Researcher: The binder covers a lysine- and arginine-rich surface of the ribonuclease P protein component from an unclassified Candidatus Peregrinibacteria, spanning an N-terminal strand, a sheet and neighbouring helices.

The target is: MSHFLINSQKGNTAPSANTANSMLAKQYKLTKADNIKGILNKGKQYSSQYFVIKTQETEEPISRFSIVISNKISKKAVIRNKLRRQLFEIIRLHPEETSLKKPHKIVILPRTRALQLDYNRLETELIQTFKAKPVQKDLPTYNHQK

The starting minibinder, with 64 residues, is: DEILEIFEVEFDDGYEVLAVRFKDDFAFVVYDPDGDAVDDDEDYEYYTDIALEALEDFIAERDQ

Modelled complex:
């Protein structure tokens, strides 16, 4: 439970100006108040060779998403952010195919190999990962330790 | 691809980086002071670069 406090030198520059224009996209995104840590540790898992998807049911009326991208995919933050934006666009355009029939909090972790895919393949492979057979992770560590 | 630990790196300007650690790597989400995920390339890079350096230093000292 590592928690760090860091002094920023950036000061009180204006926050991102995108809030008004991104209201629809913003409402589909998980926030700090969501328990992403719990979803990552204990969520139901869908997997493919390109993605891992961790999910938790929610009482909210819509599914909401976070995309967690490893530095190994690229050391350049702008490239990781471009991939994140591409994946969010796929989700926006394919609400039924990225649906789990009930609203969920959903964390998507692209595997390193996903950067090799162009947009059309990212689209196909992400949608196919939502169709994978899920695995509940509550007890795997207990059985694995034996 | 196994998650080893998760760090919360809070900045004094209200931003936070959630850092997911793997064996030799990190993945990051950045939150602004309102708690919303940051998509701005410059802000994302600024906070993740600082968080990465701090976490690498912390882990190196812990593992000595």
């Amino acid at each position: 439970m590592s928690h760090f406090l860091i002094n920023s030198q950036k000061g009180n520059t204006a926050p991102s100006a995108n809030t008004a224009n991104s209201m629809l996209a913003k409402q589909y995104k998980l926030t700090k108040a969501d328990n992403i840590k719990g979803i990552l540790n204990k969520g139901k898992q869908y997997s493919s060779q390109y993605f891992v998807i961790k999910t938790q049911e929610t009482e909210e009326p819509i599914s909401r998403f976070s995309i967690v991208i490893s530095n190994k995919i690229s050391k350049k933050a702008v490239i990781r952010n471009k991939l994140r934006r591409q994946l969010f666009e796929i989700i926006r355009l394919h609400p039924e195919e990225t649906s789990l029939k009930k609203p969920h909090k959903i964390v998507i972790l692209p595997r390193t190999r996903a950067l090799q895919l162009d947009y059309n393949r990212l689209e196909t492979e992400l949608i196919q990962t939502f169709k994978a057979k899920p695995v509940q992770k509550d007890l795997p560590t207990y059985n694995h330790q034996k | 691809d196994e998650i080893l630990e998760i760090f919360e790196v809070e900045f004094d300007d209200g931003y936070e980086v959630l850092a997911v650690r793997f064996k030799d790597d990190f993945a990051f989400v950045v939150y602004d002071p309102d708690g919303d995920a940051v998509d701005d390339d410059e802000d994302y890079e600024y906070y993740t670069d600082i968080a990465l350096e701090a976490l690498e230093d912390f882990i190196a000292e812990r593992d000595q």

Modeller: All structures and outcomes here are computed, and none is measured. Each round swaps binder residues in the parent, the best design so far.

Researcher: Would Y31->R + D36->L be preferred over the parent?

Modeller: No, the parent is predicted to bind far better. Binder Y31 lay against target T31 and K32, and D36 formed a salt bridge with target K26. The variant has no reliable placement, perhaps because it puts positive charge beside one lysine and removes another's partner.

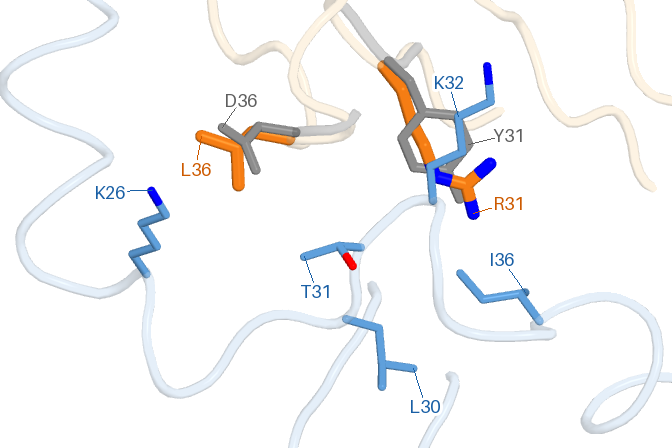
Y31->R + D36->L near target K26, T31 and K32, with old side chains gray, new ones orange and target residues blue. In every panel, a dashed line is a polar contact in that particular model; some don't hold up in repeat predictions, and the text doesn't count them.

Researcher: Does F26->A + Y31->F + D41->E + E45->Q bind more or less avidly?

Modeller: Much less avidly, by prediction. Binder A26, F31 and Q45 keep the old contacts, and F31 adds target I36. The longer E41, however, loses a hydrogen bond to target N81 and a salt bridge to R85, a plausible cost.

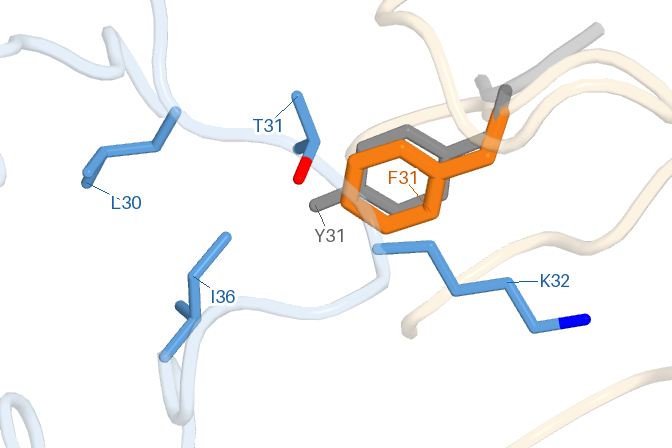
Y31->F near target T31, K32 and I36.

Researcher: What does I3->W + F7->Y + F22->I + Y31->Q do to the complex?

Modeller: It greatly weakens the predicted complex. Binder I3 touched target L40, F7 touched S2 and F4, and Y31 touched T31 and K32. With the variant's position uncertain, no single swap can be blamed.

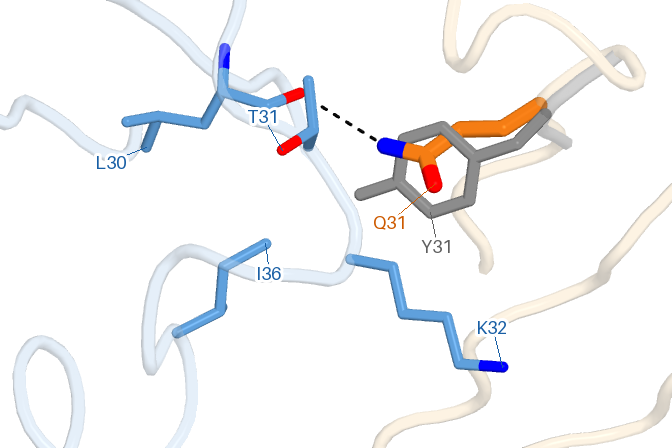
Y31->Q near target T31, K32 and I36.

Researcher: Would D25->E + D39->A be preferred?

Modeller: No, its predicted binding is far worse. Binder E25 still hydrogen-bonds to target S70 and adds T112, but loses the backbone of N71 and K72. A39 cannot keep the salt bridge to target K29. These losses apparently outweigh small gains elsewhere.

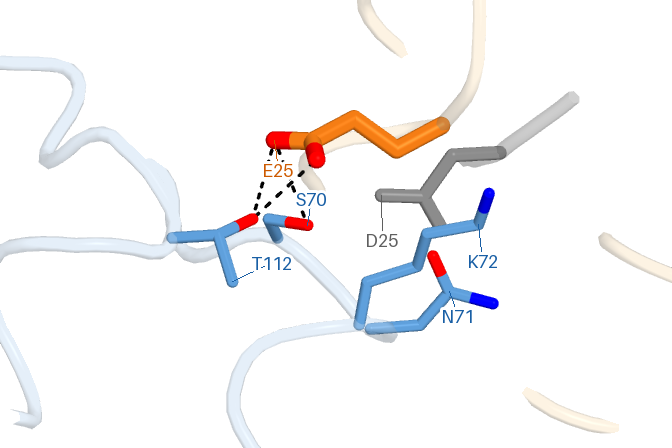
D25->E near target S70, N71, K72 and T112.

Researcher: Is Y31->I + Y44->W more or less avid?

Modeller: Much less, in the model, and it finds no dependable pose. Isoleucine removes the ring beside target T31 and K32, while tryptophan removes the tyrosine that hydrogen-bonded to target R84. Either could matter.

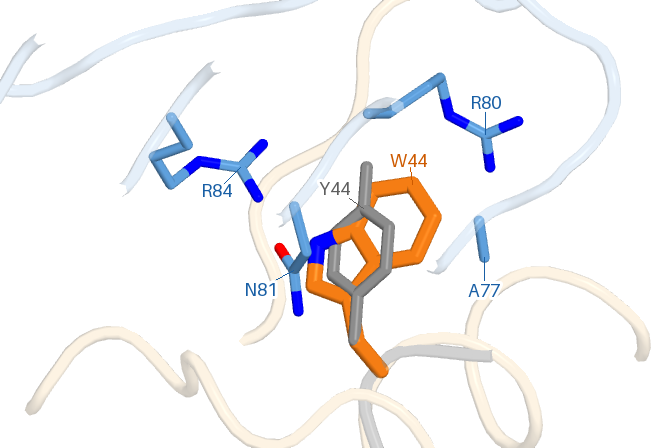
Y44->W, overlaid on the parent's pose, near target A77, R80, N81 and R84.

Researcher: How does F26->W + A54->I affect the complex?

Modeller: It strengthens the predicted complex and becomes the parent. Binder W26 keeps the same backbone hydrogen bond to target N71. A54 grazed target I6, and I54 has no consistent partner, so the contacts don't explain the gain.

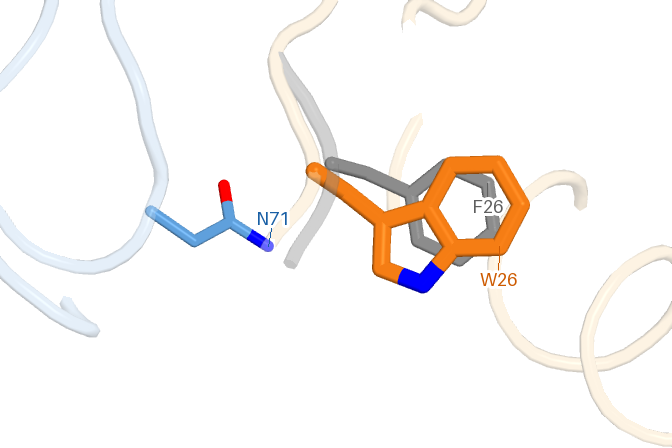
F26->W beside target N71.

Researcher: Would E16->Q + A27->F + D39->R + L52->A beat this parent?

Modeller: No, predicted binding is far poorer, with no trustworthy pose. The binder gives up the acids paired with target K32 and K29. Phenylalanine may also crowd the spot where A27 met target V68 and S70.

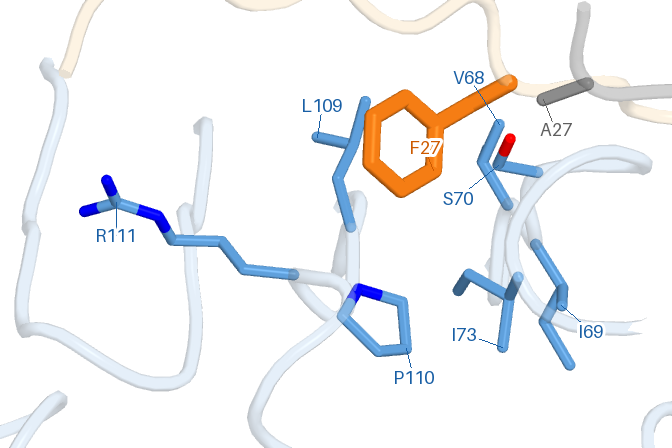
A27->F near target V68, I69, S70 and R111.

Researcher: Is D1->E + A27->T + D41->W + E45->L more or less avid?

Modeller: Far less, as modelled, and its placement is unresolved. Binder D1 paired with target R111, and D41 with N81 and R85. Replacing two helix acids with hydrophobic residues probably suits this basic patch poorly.

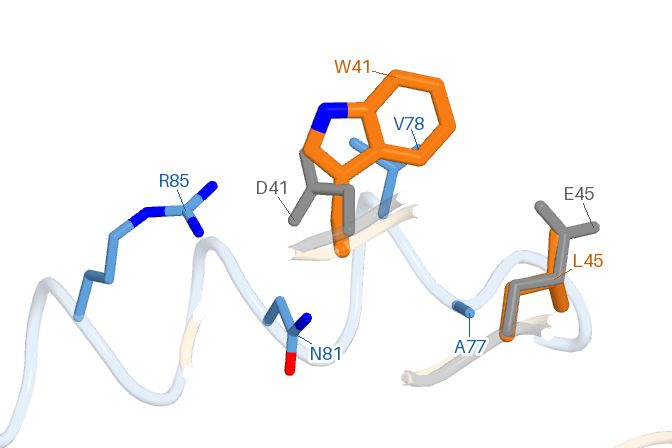
D41->W + E45->L, overlaid on the parent's pose, near target A77, V78, N81 and R85.

Researcher: What does E10->D + D25->E + A27->S + Y31->L do?

Modeller: It sharply weakens predicted binding, leaving no clear pose. Binder D25, which hydrogen-bonded to target S70 through K72, and Y31 both change again. They are suspects, but the four swaps cannot be separated.

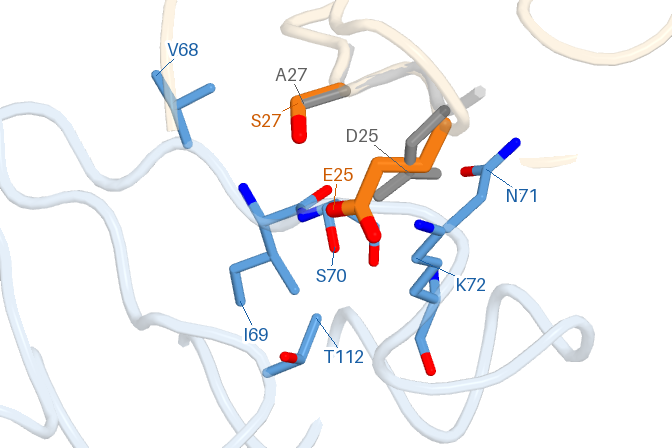
D25->E + A27->S, overlaid on the parent's pose, near target V68, S70, N71 and K72.

Researcher: Would D25->L + Y31->R be preferred?

Modeller: No, the prediction strongly favors the parent and cannot place the variant. Leucine's side chain cannot make aspartate's hydrogen bonds to the target, and arginine may be repelled by target K32.

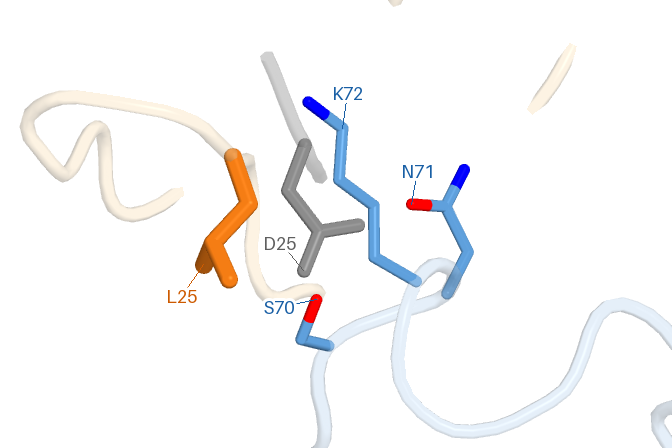
D25->L near target S70, N71 and K72.

Researcher: Does D12->P + W26->F bind more or less avidly?

Modeller: Less avidly, by prediction, despite a few new contacts elsewhere. Neither D12 nor P12 holds the target steadily here, and F26 retains the backbone bond to target N71. Losing tryptophan or stiffening the loop could be responsible; the contacts don't say.

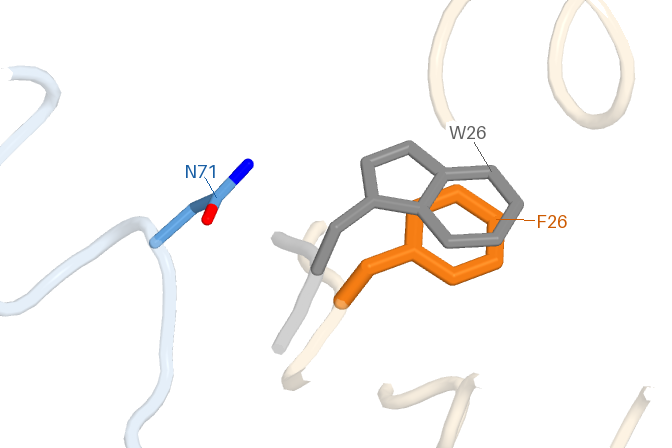
W26->F beside target N71.

Researcher: What does D1->E + I3->T + D24->E + E45->N do to the complex?

Modeller: The modelled complex is much weaker, its arrangement uncertain. Binder D1 paired with target R111, I3 touched L40, and E45 touched A77. Losing hydrophobic surface and a negative charge may both contribute.

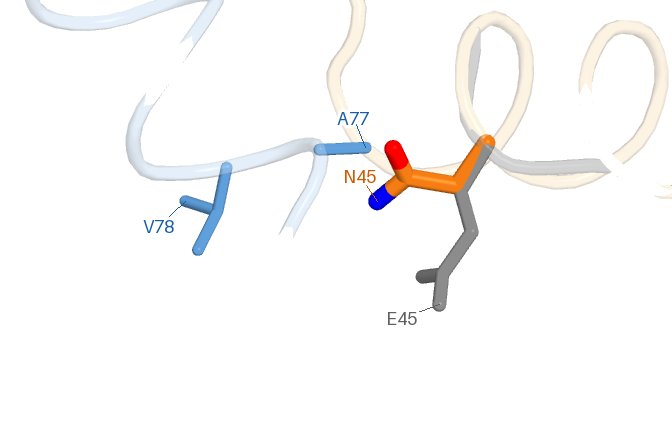
E45->N, overlaid on the parent's pose, near target A77 and V78.

Researcher: Would I6->V + D24->E + D41->I + Y44->F be preferred?

Modeller: No, it is expected to bind far worse, and no pose is convincing. Binder I6 met target K37 and L40, and Y44 met A77, N81 and R84. My suspicion falls on isoleucine replacing D41, which paired with target R85.

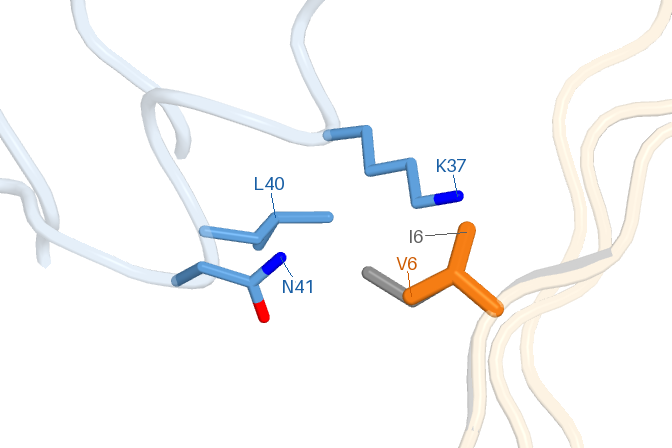
I6->V, overlaid on the parent's pose, near target K37, L40 and N41.

Researcher: Is I6->V + E8->Q + A27->S + Y44->W more or less avid?

Modeller: More avid, in the model, so all four carry forward. Binder V6 adds target N41, and Q8 makes backbone bonds to target S2 and F4, as E8 did at the start. S27's hydroxyl allows hydrogen bonds to target R111 and the S70 backbone. W44 lies against target I69, N71 and R80, whereas tyrosine met A77, N81 and R84. Some contacts go, including binder E16's salt bridge. Three of these swaps appeared in losing combinations, so their company evidently matters.

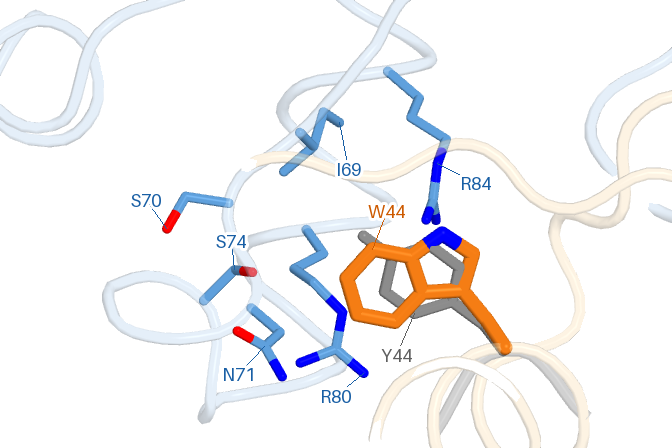
Y44->W near target I69, N71 and R80, with the old binder overlaid on the new pose.

Researcher: What does I3->N + E16->A do?

Modeller: It greatly weakens predicted binding, and the pose becomes unreliable. Binder I3 rested against target K54, and E16 against K32. Both swaps likely offer those long lysine side chains less surface, and one removes a complementary charge.

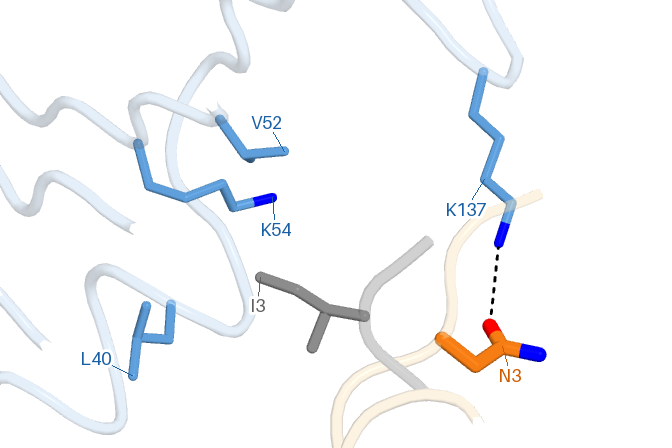
I3->N near target L40, V52, K54 and K137.

Researcher: Would Y46->P + L55->M be preferred?

Modeller: No, the parent is predicted to bind far better. Binder Y46 hydrogen-bonded to the backbone of target Q9 and K10, and L55 touched target F4. Neither replacement keeps a lasting contact, and proline may distort the binder's helix.

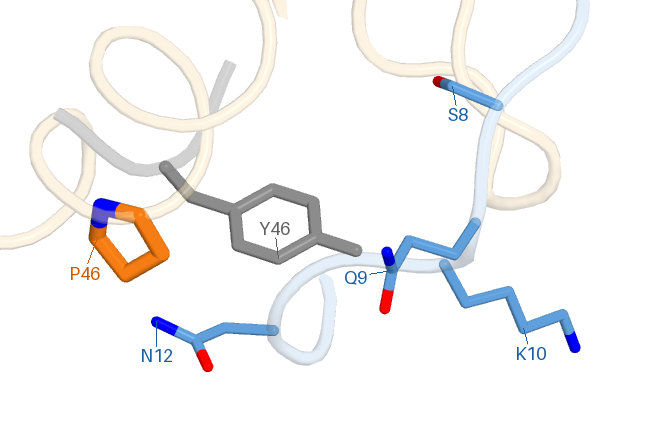
Y46->P near target S8, Q9, K10 and N12.

Researcher: Is D12->E + G35->D more or less avid?

Modeller: Much less, as computed. In this parent, D12 hydrogen-bonds to the target's S8 backbone, which E12 no longer does. D35 gains a salt bridge with target K32 but loses glycine's backbone bond to it, and binder D41 separates from target R80. Added charge apparently cannot make up for poorer fit.

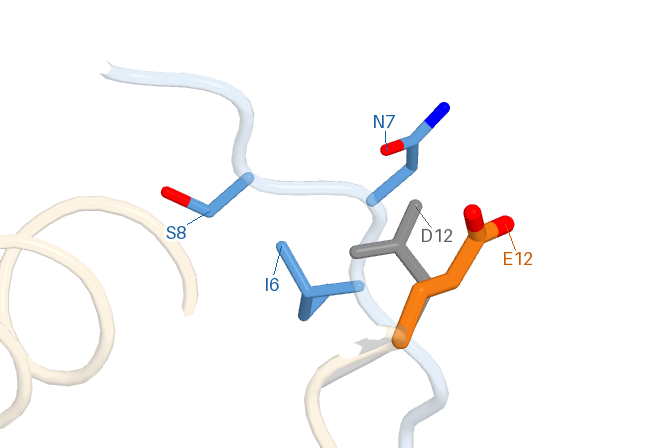
D12->E near target I6, N7 and S8.

Researcher: What does E10->D + D49->N do to the complex?

Modeller: It strengthens the predicted complex, and both swaps are kept. Binder D10 preserves the contacts with target H3 and L5 and the backbone bonds to F4 and I6. Position 49 has no stable partner before or after, and binder V6 loses target N41, so the contacts leave this gain unexplained.

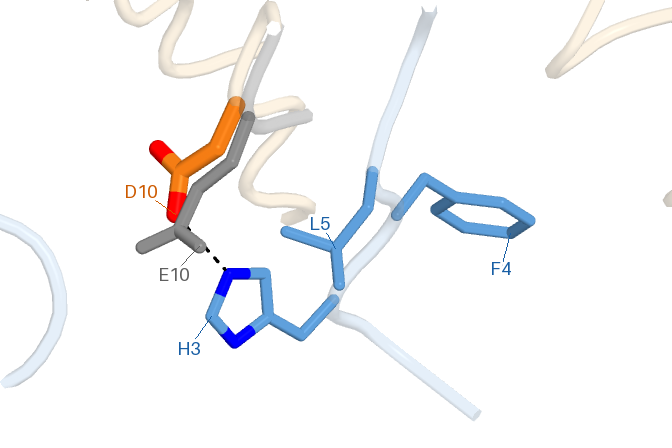
E10->D near target H3, F4 and L5.

Researcher: Would D1->F + I50->L + L52->E + F58->L be preferred?

Modeller: No, its predicted binding is far worse. Binder F1 touches target Q49 and R111 but forfeits salt bridges to R111 and R113. L58 loses target M1 and F4, and nearby binder F7 and Q8 shed contacts too. A new hydrogen bond from E52 to target N71 seems insufficient compensation.

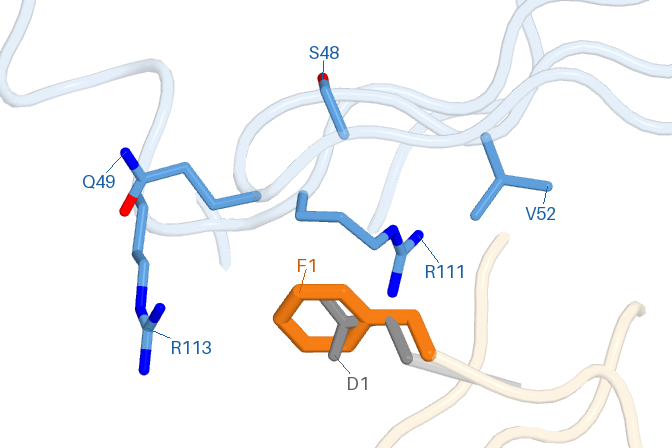
D1->F near target Q49, R111 and R113.

Researcher: Which design is best overall?

Modeller: The one carrying I6->V + E8->Q + E10->D + F26->W + A27->S + Y44->W + D49->N + A54->I. It is predicted to bind far better than the start, with a confidently modelled interface.

Its sequence is: DEILEVFQVDFDDGYEVLAVRFKDDWSFVVYDPDGDAVDDDEDWEYYTNIALEILEDFIAERDQ

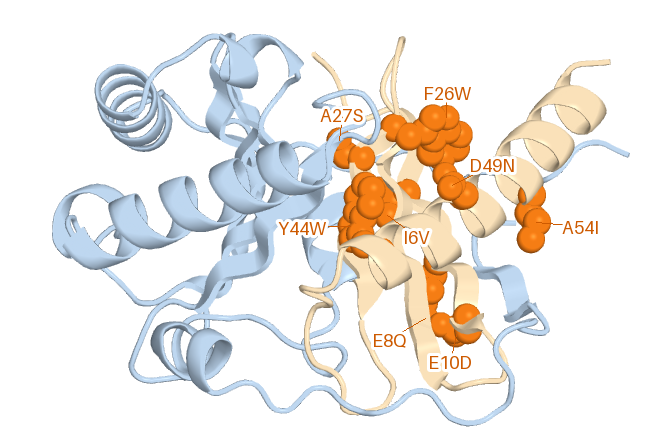
The final complex, with the target pale blue, the binder pale orange and side chains changed from the start as orange spheres.

Researcher: What does this target want from a binder?

Modeller: The predictions favor backbone pairing on two sides: binder Q8, D10 and D12 along target S2 to I6, and binder W26 and F28 along target I69 to N71. Hydrophobic binder F7, V9, I54, L55 and F58 cover target F4 and I6, while Y46 holds the K10 loop.

They also favor acids facing basic residues: binder D1 with target R111 and R113, D25 with R111, D36 with K26, D39 with K29, and D41 and E45 with R80. The best design has hydrophobic binder I3, small polar S27, aromatic Y31 and W44, and glycine at 35.

Avoid lengthening binder D12, D25 or D41, replacing Y31, putting bulk at 27 or proline in the helix, and trading paired acids for hydrophobic or positive residues. Every round changed several positions, so these predicted preferences are inferences from combinations.